# Varying an antibody Fv against bacterial CutA1

The target was the bacterial divalent ion tolerance protein CutA1: MGTLPSPARCAMQDAPRKDKGRSPMPSMVYITASGPDEADAIAAALVERRLAACVNVLGPIRSVYRWEGAVEKATEVALIAKTADDRVQDLIGAVRSMHSYDVPCIVVLPVTTGNPDFLDWIHAETR

The starting binder was an antibody Fv: VH: QVQLVQSGAEVKKPGASVKVSCKAFGYTFTDHYMHWVRQAPGQGLEWVGWIYPDSGDTNYAQKFQGRVTMTRDTSISTAYMELSRLRSDDTAVYYCARSDSNAYIQAIWGQGTMVTVSS VL: DIQMTQSPSSVSASVGDRVTIACRASESVYFLVNWYQQRPGKAPQLLIYAAKDLQSGVPSRFSGSGSGTDFTLTINSLQPEDFATYYCQQDLKEPPTFGGGTKLEIK

The two are predicted to dock like this:
Amino acid sequence: MGTLPSPARCAMQDAPRKDKGRSPMPSMVYITASGPDEADAIAAALVERRLAACVNVLGPIRSVYRWEGAVEKATEVALIAKTADDRVQDLIGAVRSMHSYDVPCIVVLPVTTGNPDFLDWIHAETR
Amino acid sequence: QVQLVQSGAEVKKPGASVKVSCKAFGYTFTDHYMHWVRQAPGQGLEWVGWIYPDSGDTNYAQKFQGRVTMTRDTSISTAYMELSRLRSDDTAVYYCARSDSNAYIQAIWGQGTMVTVSS
Amino acid sequence: DIQMTQSPSSVSASVGDRVTIACRASESVYFLVNWYQQRPGKAPQLLIYAAKDLQSGVPSRFSGSGSGTDFTLTINSLQPEDFATYYCQQDLKEPPTFGGGTKLEIK
Repeated sequence: MGTLPSPARCAMQDAPRKDKGRSPMPSMVYITASGPDEADAIAAALVERRLAACVNVLGPIRSVYRWEGAVEKATEVALIAKTADDRVQDLIGAVRSMHSYDVPCIVVLPVTTGNPDFLDWIHAETR
Repeated sequence: QVQLVQSGAEVKKPGASVKVSCKAFGYTFTDHYMHWVRQAPGQGLEWVGWIYPDSGDTNYAQKFQGRVTMTRDTSISTAYMELSRLRSDDTAVYYCARSDSNAYIQAIWGQGTMVTVSS
Repeated sequence: DIQMTQSPSSVSASVGDRVTIACRASESVYFLVNWYQQRPGKAPQLLIYAAKDLQSGVPSRFSGSGSGTDFTLTINSLQPEDFATYYCQQDLKEPPTFGGGTKLEIK
């Protein structure tokens, strides 16, 4: 589960038609977790439930943030989930239900273009 | 308050079909997955599948593939589970259960529907 | 499928006792385990989710712990209403699977 499958050898195939419209475009979702156990659980659940095609657990980060009027510091774990846009709301709901924070960081970054085979794989693995 | 109300008990013969209903109250029916879980007399709990009422998408436990169909009518906030080609080991109480958000945590349960399959 | 094995299958205890029920998953489910209480003739009710978090309205005498493959439900100072059957359930992946249950009976 920690290694992204490589679809590179599947096919040099027809690019999806740009103007067909109907397949959801991919999104990247940036998530921070309170620690490695939480990050691992979130990553595993999102992939197992087909809410994400893959999740990169980027490792520890040092966070600096303002909370209730004070500047706080913490060590957290950053994650990037790769999913289809039509799975995003279900993904957010799942992460909220697993997350220890009241206000977890779950931020969506739309993907506007990329390697077509990889984008197709994201769609296929989130059905 | 949030409540799931199921249809009444059914007695069926082997080979028949049964359709159990689950009417939702007190929340937006289309915002939550509906799960079905069964319990044979004196036995534990067994997941049958889910339906997402907004899309109508379903997913069934492999054991029930080909025999179970889950549907819904969003105009009356009601989910349905139909199980065909019944056999005696399908005798069980069938529960509908709403998950919280998109997690597989069944926080709200219907009262259960006893389905008895006997010759 | 992930098997969830509960022990013991039944336990006999008195009001005021402390009871611990174990649940083991056949592979790691991280902390993604829920606990349900089922009183005779009633639907199951959620007690604990995410291994240790109490559902709203559940008395503090209930607690959960564990991660990975080994989980426990503890009931401190049993009350008469706690005599029921208890089920663990993993919610990491489909099918979400339940333990076989632990029946808690009055001694």

The site comprised a helical stretch from D37 to R49, another from Q89 to M98, and the loop residues L51, H99 and S100. It mixed small alanines with charged side chains such as E48, R49 and D90.

Binder residues carry H: for the heavy chain or L: for the light chain, and target residues have no prefix. Numbering is sequential along each chain, not an antibody scheme. All structures and outcomes were computed by a predictive model, and none was measured. Each design was made from, and compared with, the best one so far, called the reference.

## Design 1: L:D53K

The first replacement reversed a charge in CDR-L2. The original aspartate had no assignable contacts, because the starting Fv could not be placed reliably on CutA1.

The design was predicted to bind far better and became the reference. L:K53 hydrogen-bonded to the backbone of S97 and H99. Carbonyls are often exposed where a helix ends, and lysine probably offered them a donor that aspartate lacked.

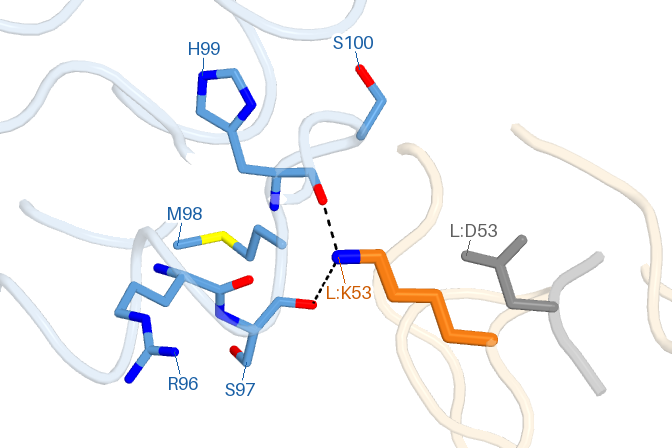
L:D53K beside target residues R96 to S100, with the old side chain in gray, the new one in orange and the target in blue. Throughout, dashed lines are the polar contacts of just the one model drawn; the text goes by what most predictions agree on, which may be fewer bonds.

## Design 2: H:I105T

In CDR-H3, an isoleucine that grazed S97 became a smaller, more polar threonine. The replacement was predicted to be neutral and was not kept. Threonine made no consistent contact, suggesting that the original one had contributed little.

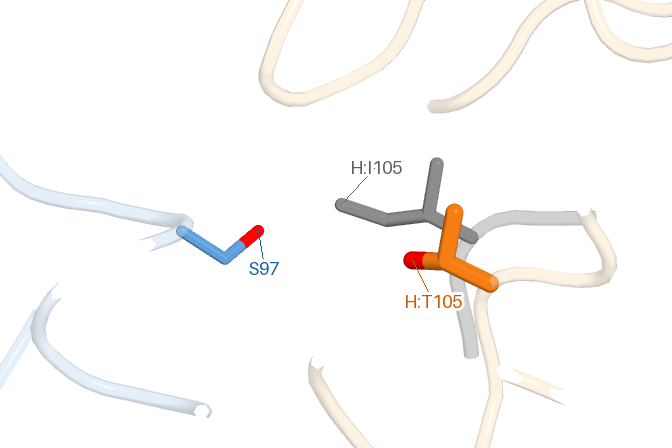
H:I105T near target S97.

## Design 3: L:Y30K

Lysine replaced a CDR-L1 tyrosine that lay against D40, A41 and A44. This was predicted to weaken binding greatly, and the reference stood. No reliable binding arrangement remained. Alanines leave a shallow helix surface, which a broad ring probably covered better than a flexible, charged chain could.

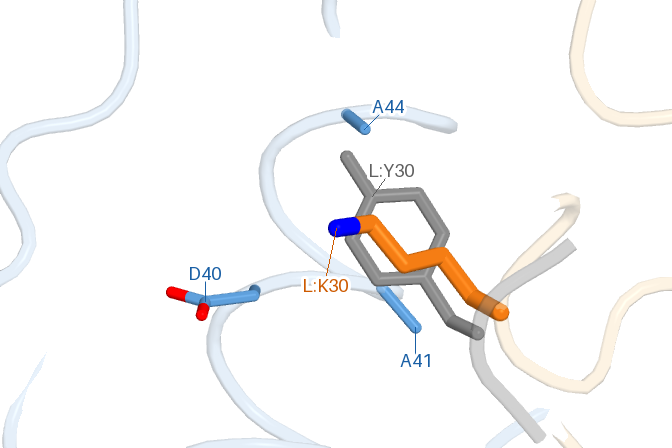
L:Y30K with target D40, A41 and A44.

## Design 4: H:Y33W/L:K53L

Tryptophan replaced the CDR-H1 tyrosine that hydrogen-bonded to D90, while leucine replaced the lysine that reached the backbone of S97 and H99.

The pair was predicted to be strongly deleterious and was dropped. The Fv's placement became uncertain. Each replacement removed a hydrogen-bonding group, the hydroxyl or the amine, so either or both could have been responsible.

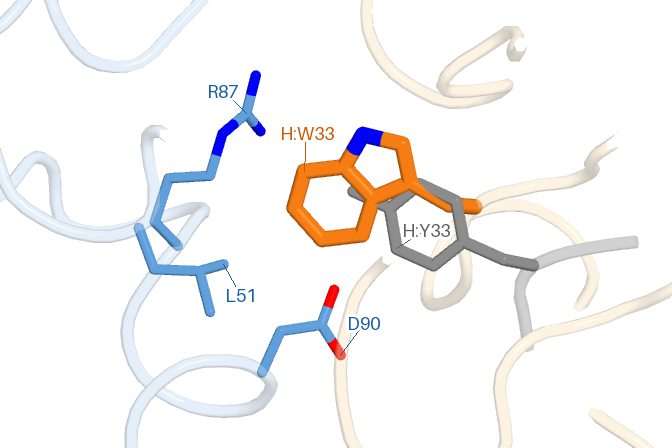
H:Y33W with target L51, R87 and D90.

## Design 5: H:A103T

A CDR-H3 alanine with no persistent target contact became threonine. The replacement was predicted to stabilize the complex and joined L:D53K in the reference. H:T103 rested against R49 and A94, so its slightly larger side chain may have filled space that alanine left open.

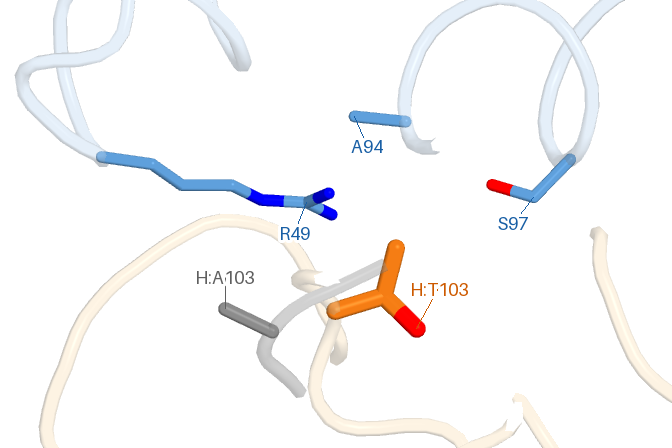
H:A103T among target R49, A94 and S97.

## Design 6: L:Y30K

Lysine was tried at this position in the updated reference, where L:Y30 still covered D40, A41 and A44. The design was predicted to bind far worse, and tyrosine stayed. Once again the Fv had no dependable position, so the gain in CDR-H3 apparently could not offset losing the ring.

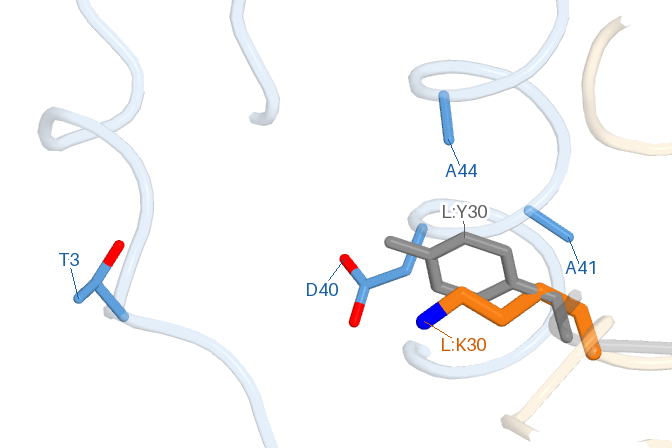
L:Y30K with target T3, D40, A41 and A44.

## Design 7: H:I105F

The isoleucine at the edge of S97 was enlarged to phenylalanine. This was predicted to be harmless but no improvement, leaving the reference unchanged. The ring also only brushed S97, and neighboring H:Y104 gained contact with R49 without evident benefit. H:I105 seemed to lie on the interface's fringe.

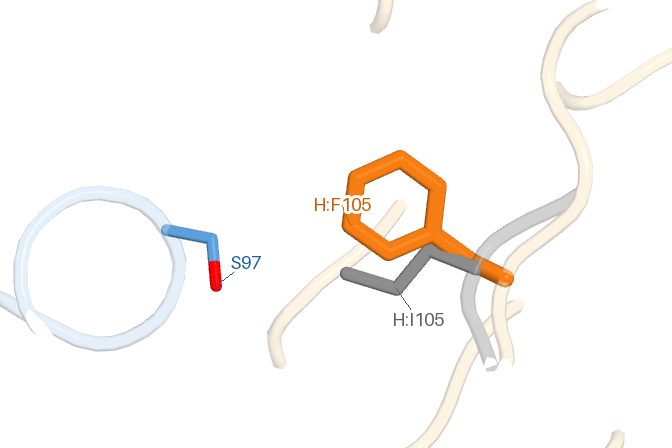
H:I105F near target S97.

## Design 8: L:L92F

In CDR-L3, phenylalanine replaced a leucine that sat against A44, A45 and E48. The predicted effect was neutral, and leucine was retained. Phenylalanine touched the same residues, suggesting that either hydrophobic side chain could cover this patch.

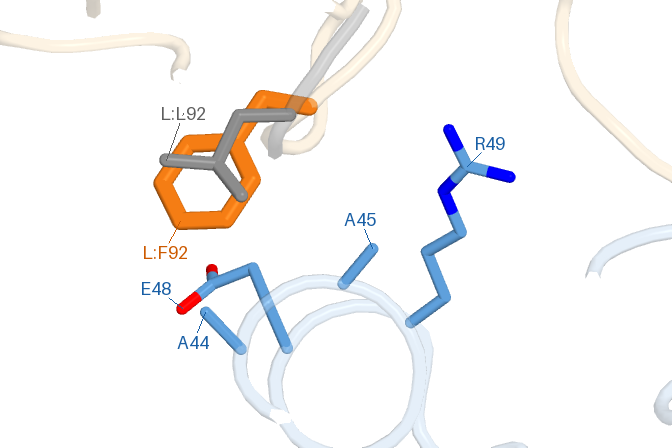
L:L92F with target A44, A45, E48 and R49.

## Design 9: L:K53E

The lysine, which in this reference hydrogen-bonded to the H99 backbone, became glutamate. The replacement was predicted to destabilize the complex severely and was discarded.

Glutamate found no lasting partner, although H:Y104 picked up contact with R49. Like the starting aspartate, it could not donate a hydrogen bond, and the carbonyls at the helix end probably repelled its charge.

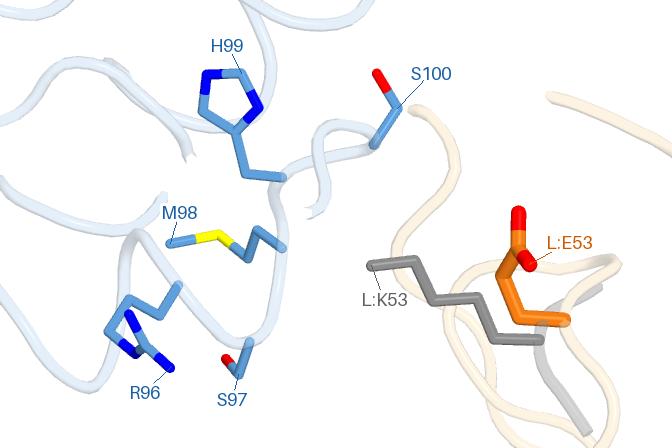
L:K53E beside target residues R96 to S100.

## Design 10: L:K93S

A CDR-L3 lysine lying against E48 was shortened to serine. Binding was predicted to weaken, so lysine remained. Serine still touched E48, and the contacts alone did not explain the loss. Removing a positive charge near the glutamate may have mattered, though no salt bridge had been modelled.

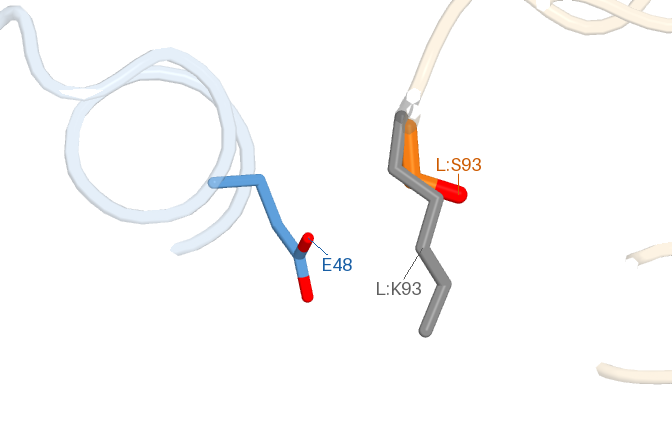
L:K93S next to target E48.

## Design 11: H:Y33F/L:F31L

One replacement removed the hydroxyl from the tyrosine bonded to D90. The other put leucine in place of a CDR-L1 phenylalanine nestled among E38, A41 and M98.

Together they were predicted to be very harmful, and neither was kept. The model could no longer settle on a complex. The lost hydrogen bond, the lost aromatic surface or both may have been the cause.

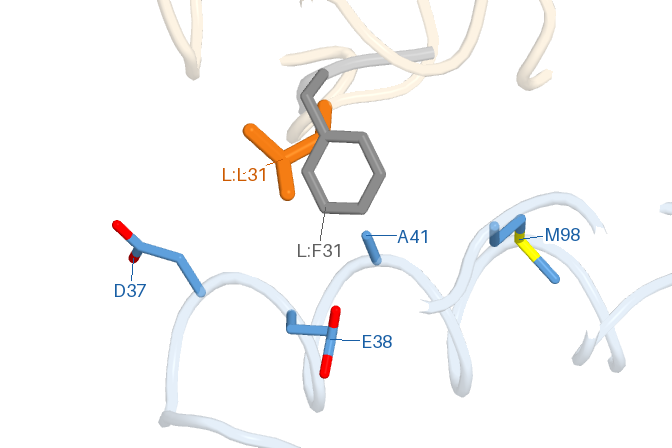
L:F31L with target D37, E38, A41 and M98.

## Design 12: L:K53P/L:D91Q

Proline replaced the lysine bonded to the H99 backbone. Glutamine replaced a CDR-L3 aspartate that held R49 through both a salt bridge and a backbone hydrogen bond.

This design was predicted to bind worse and was set aside. Proline had no regular target contact, L:Q91 kept the backbone bond without the salt bridge, and H:Y104 met R49. Losing lysine's donor was a plausible cause, but the replacements were not tested separately.

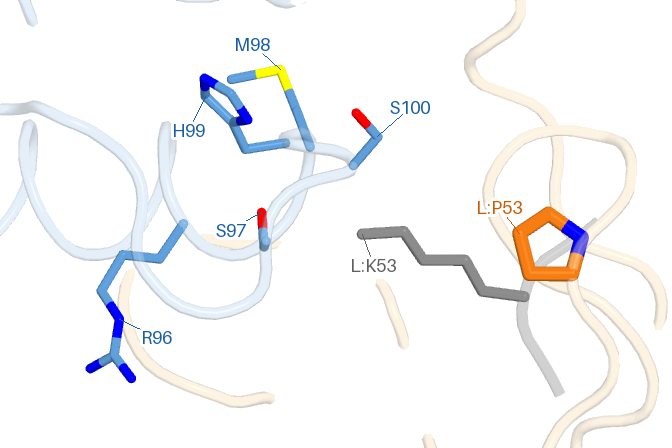
L:K53P beside target residues R96 to S100.

## Design 13: L:Y30L/L:K93G

The tyrosine over D40, A41 and A44 became leucine, and the lysine against E48 became glycine. The combination was predicted to weaken binding sharply, and the reference held. No trustworthy arrangement emerged, perhaps because both replacements reduced contact with the same target helix.

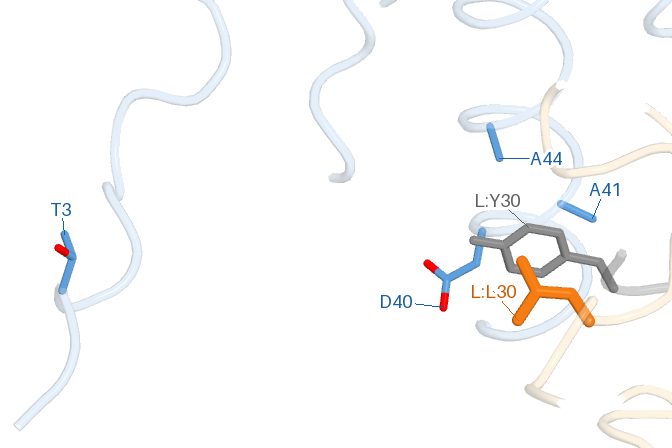
L:Y30L with target T3, D40, A41 and A44.

## Design 14: H:N102G/L:D91Q

Glycine replaced a CDR-H3 asparagine that leaned on L51 and D90. Alongside it, glutamine replaced the aspartate that was salt-bridged and backbone-bonded to R49.

The design was predicted to bind far better, and both replacements entered the reference. The backbones of H:G102, L:Q91 and L:L92 all hydrogen-bonded to R49, and H:Y104 lay against it. H:S101 shifted from G93 to D90, while H:T103 loosened from A94.

Glycine's small size and flexibility may have let the loops close around the arginine. L:D91Q had appeared before only with another partner, however, so the credit belonged to the pair.

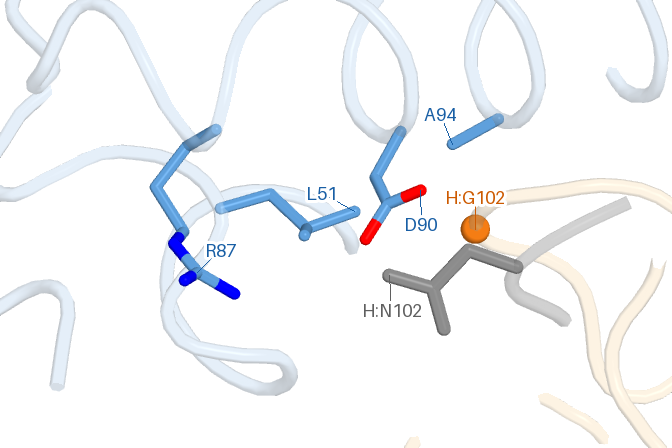
H:N102G with target L51, R87, D90 and A94.

## Design 15: H:T103I/L:F31V

Isoleucine replaced the threonine, which now only skimmed R49, G93, A94 and S97. Valine replaced the phenylalanine against E38, A41 and M98.

The pair was predicted to be highly deleterious and was not carried forward. The binding geometry became uncertain. Valine may have been too short to span the helices, or isoleucine may have crowded the loop near R49.

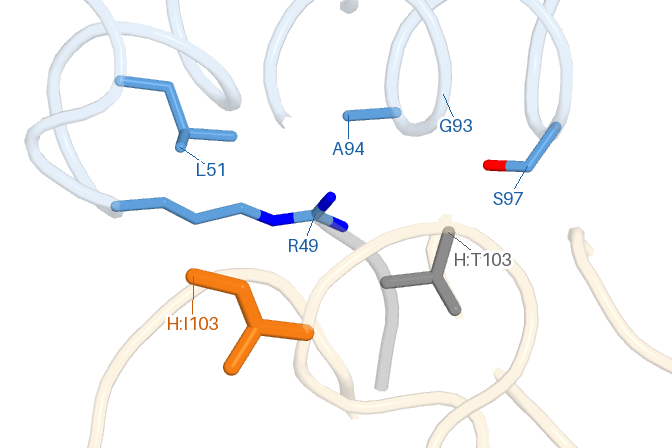
H:T103I with target R49, L51, G93, A94 and S97.

## Design 16: L:Y30L

Leucine replaced the tyrosine on D40, A41 and A44, this time as the only change. It was predicted to be harmful, and tyrosine was retained.

L:L30 contacted A44 and A45. L:L92 lost those alanines and L:Q91 lost its backbone bond to R49, although the H:G102 backbone bonded to D90 and L:K53 to the S97 backbone. Leucine seemed to preserve some hydrophobic contact, but at the cost of a shifted fit.

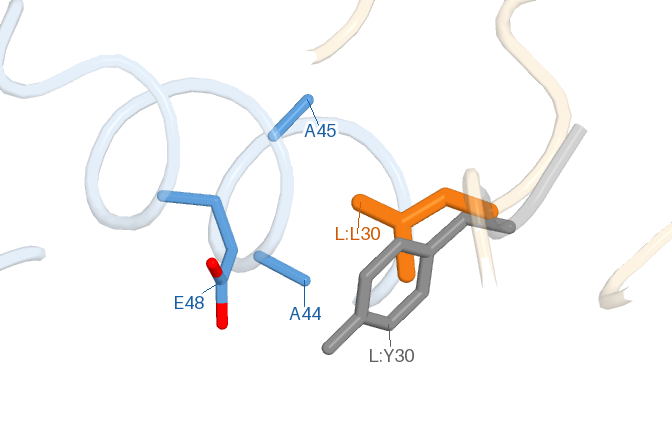
L:Y30L with target A44, A45 and E48, the old binder laid onto the new pose.

## Design 17: H:T103D/H:I105V

Aspartate replaced the threonine lightly touching R49, G93, A94 and S97, and valine replaced the isoleucine grazing S97. The design was predicted to bind far worse, leaving the reference in place.

H:D103 pressed against S97, H:V105 remained marginal, and L:K53 gained a bond to the S97 backbone. These contacts did not account for the drop. Given the earlier tolerance at H:I105, partly burying aspartate's charge was the likelier cause, though it was not isolated.

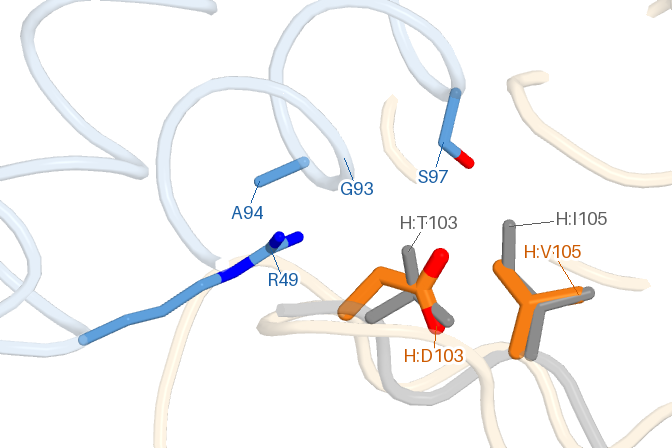
H:T103D/H:I105V with target R49, G93, A94 and S97.

## The overall best design

Design 14, carrying H:N102G/H:A103T/L:D53K/L:D91Q, ranked highest. It had a confidently modelled interface and was predicted to bind far better than the start.

Its sequence was: VH: QVQLVQSGAEVKKPGASVKVSCKAFGYTFTDHYMHWVRQAPGQGLEWVGWIYPDSGDTNYAQKFQGRVTMTRDTSISTAYMELSRLRSDDTAVYYCARSDSGTYIQAIWGQGTMVTVSS VL: DIQMTQSPSSVSASVGDRVTIACRASESVYFLVNWYQQRPGKAPQLLIYAAKKLQSGVPSRFSGSGSGTDFTLTINSLQPEDFATYYCQQQLKEPPTFGGGTKLEIK

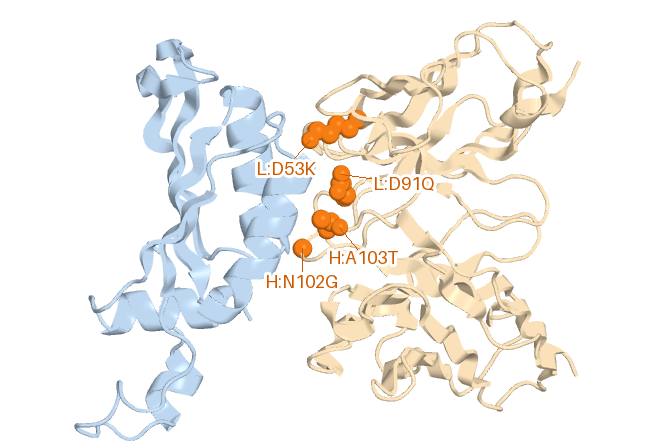
The whole final complex, with CutA1 in pale blue, the Fv in pale orange and side chains that differ from the start as orange spheres.

## What CutA1 wants from a binder

The predictions favored a long, positive hydrogen-bond donor at L:K53, facing the backbone around H99, and an aromatic ring at L:Y30, over A41 and A44. Farther along that helix, they accepted leucine or phenylalanine at L:L92 and preferred lysine to serine at L:K93, beside E48.

Around R49, they favored backbone hydrogen bonds, obtained with H:G102 and L:Q91 together even without the salt bridge, and a modest, uncharged side chain at H:T103. They also supported keeping H:Y33 on D90 and L:F31 between the helices, although these were only ever changed in company with another residue. H:I105 tolerated both threonine and phenylalanine.

The clearest things to avoid, by these predictions, were an acidic residue in place of L:K53 and loss of the ring at L:Y30, with aspartate in place of H:T103 a further suspect.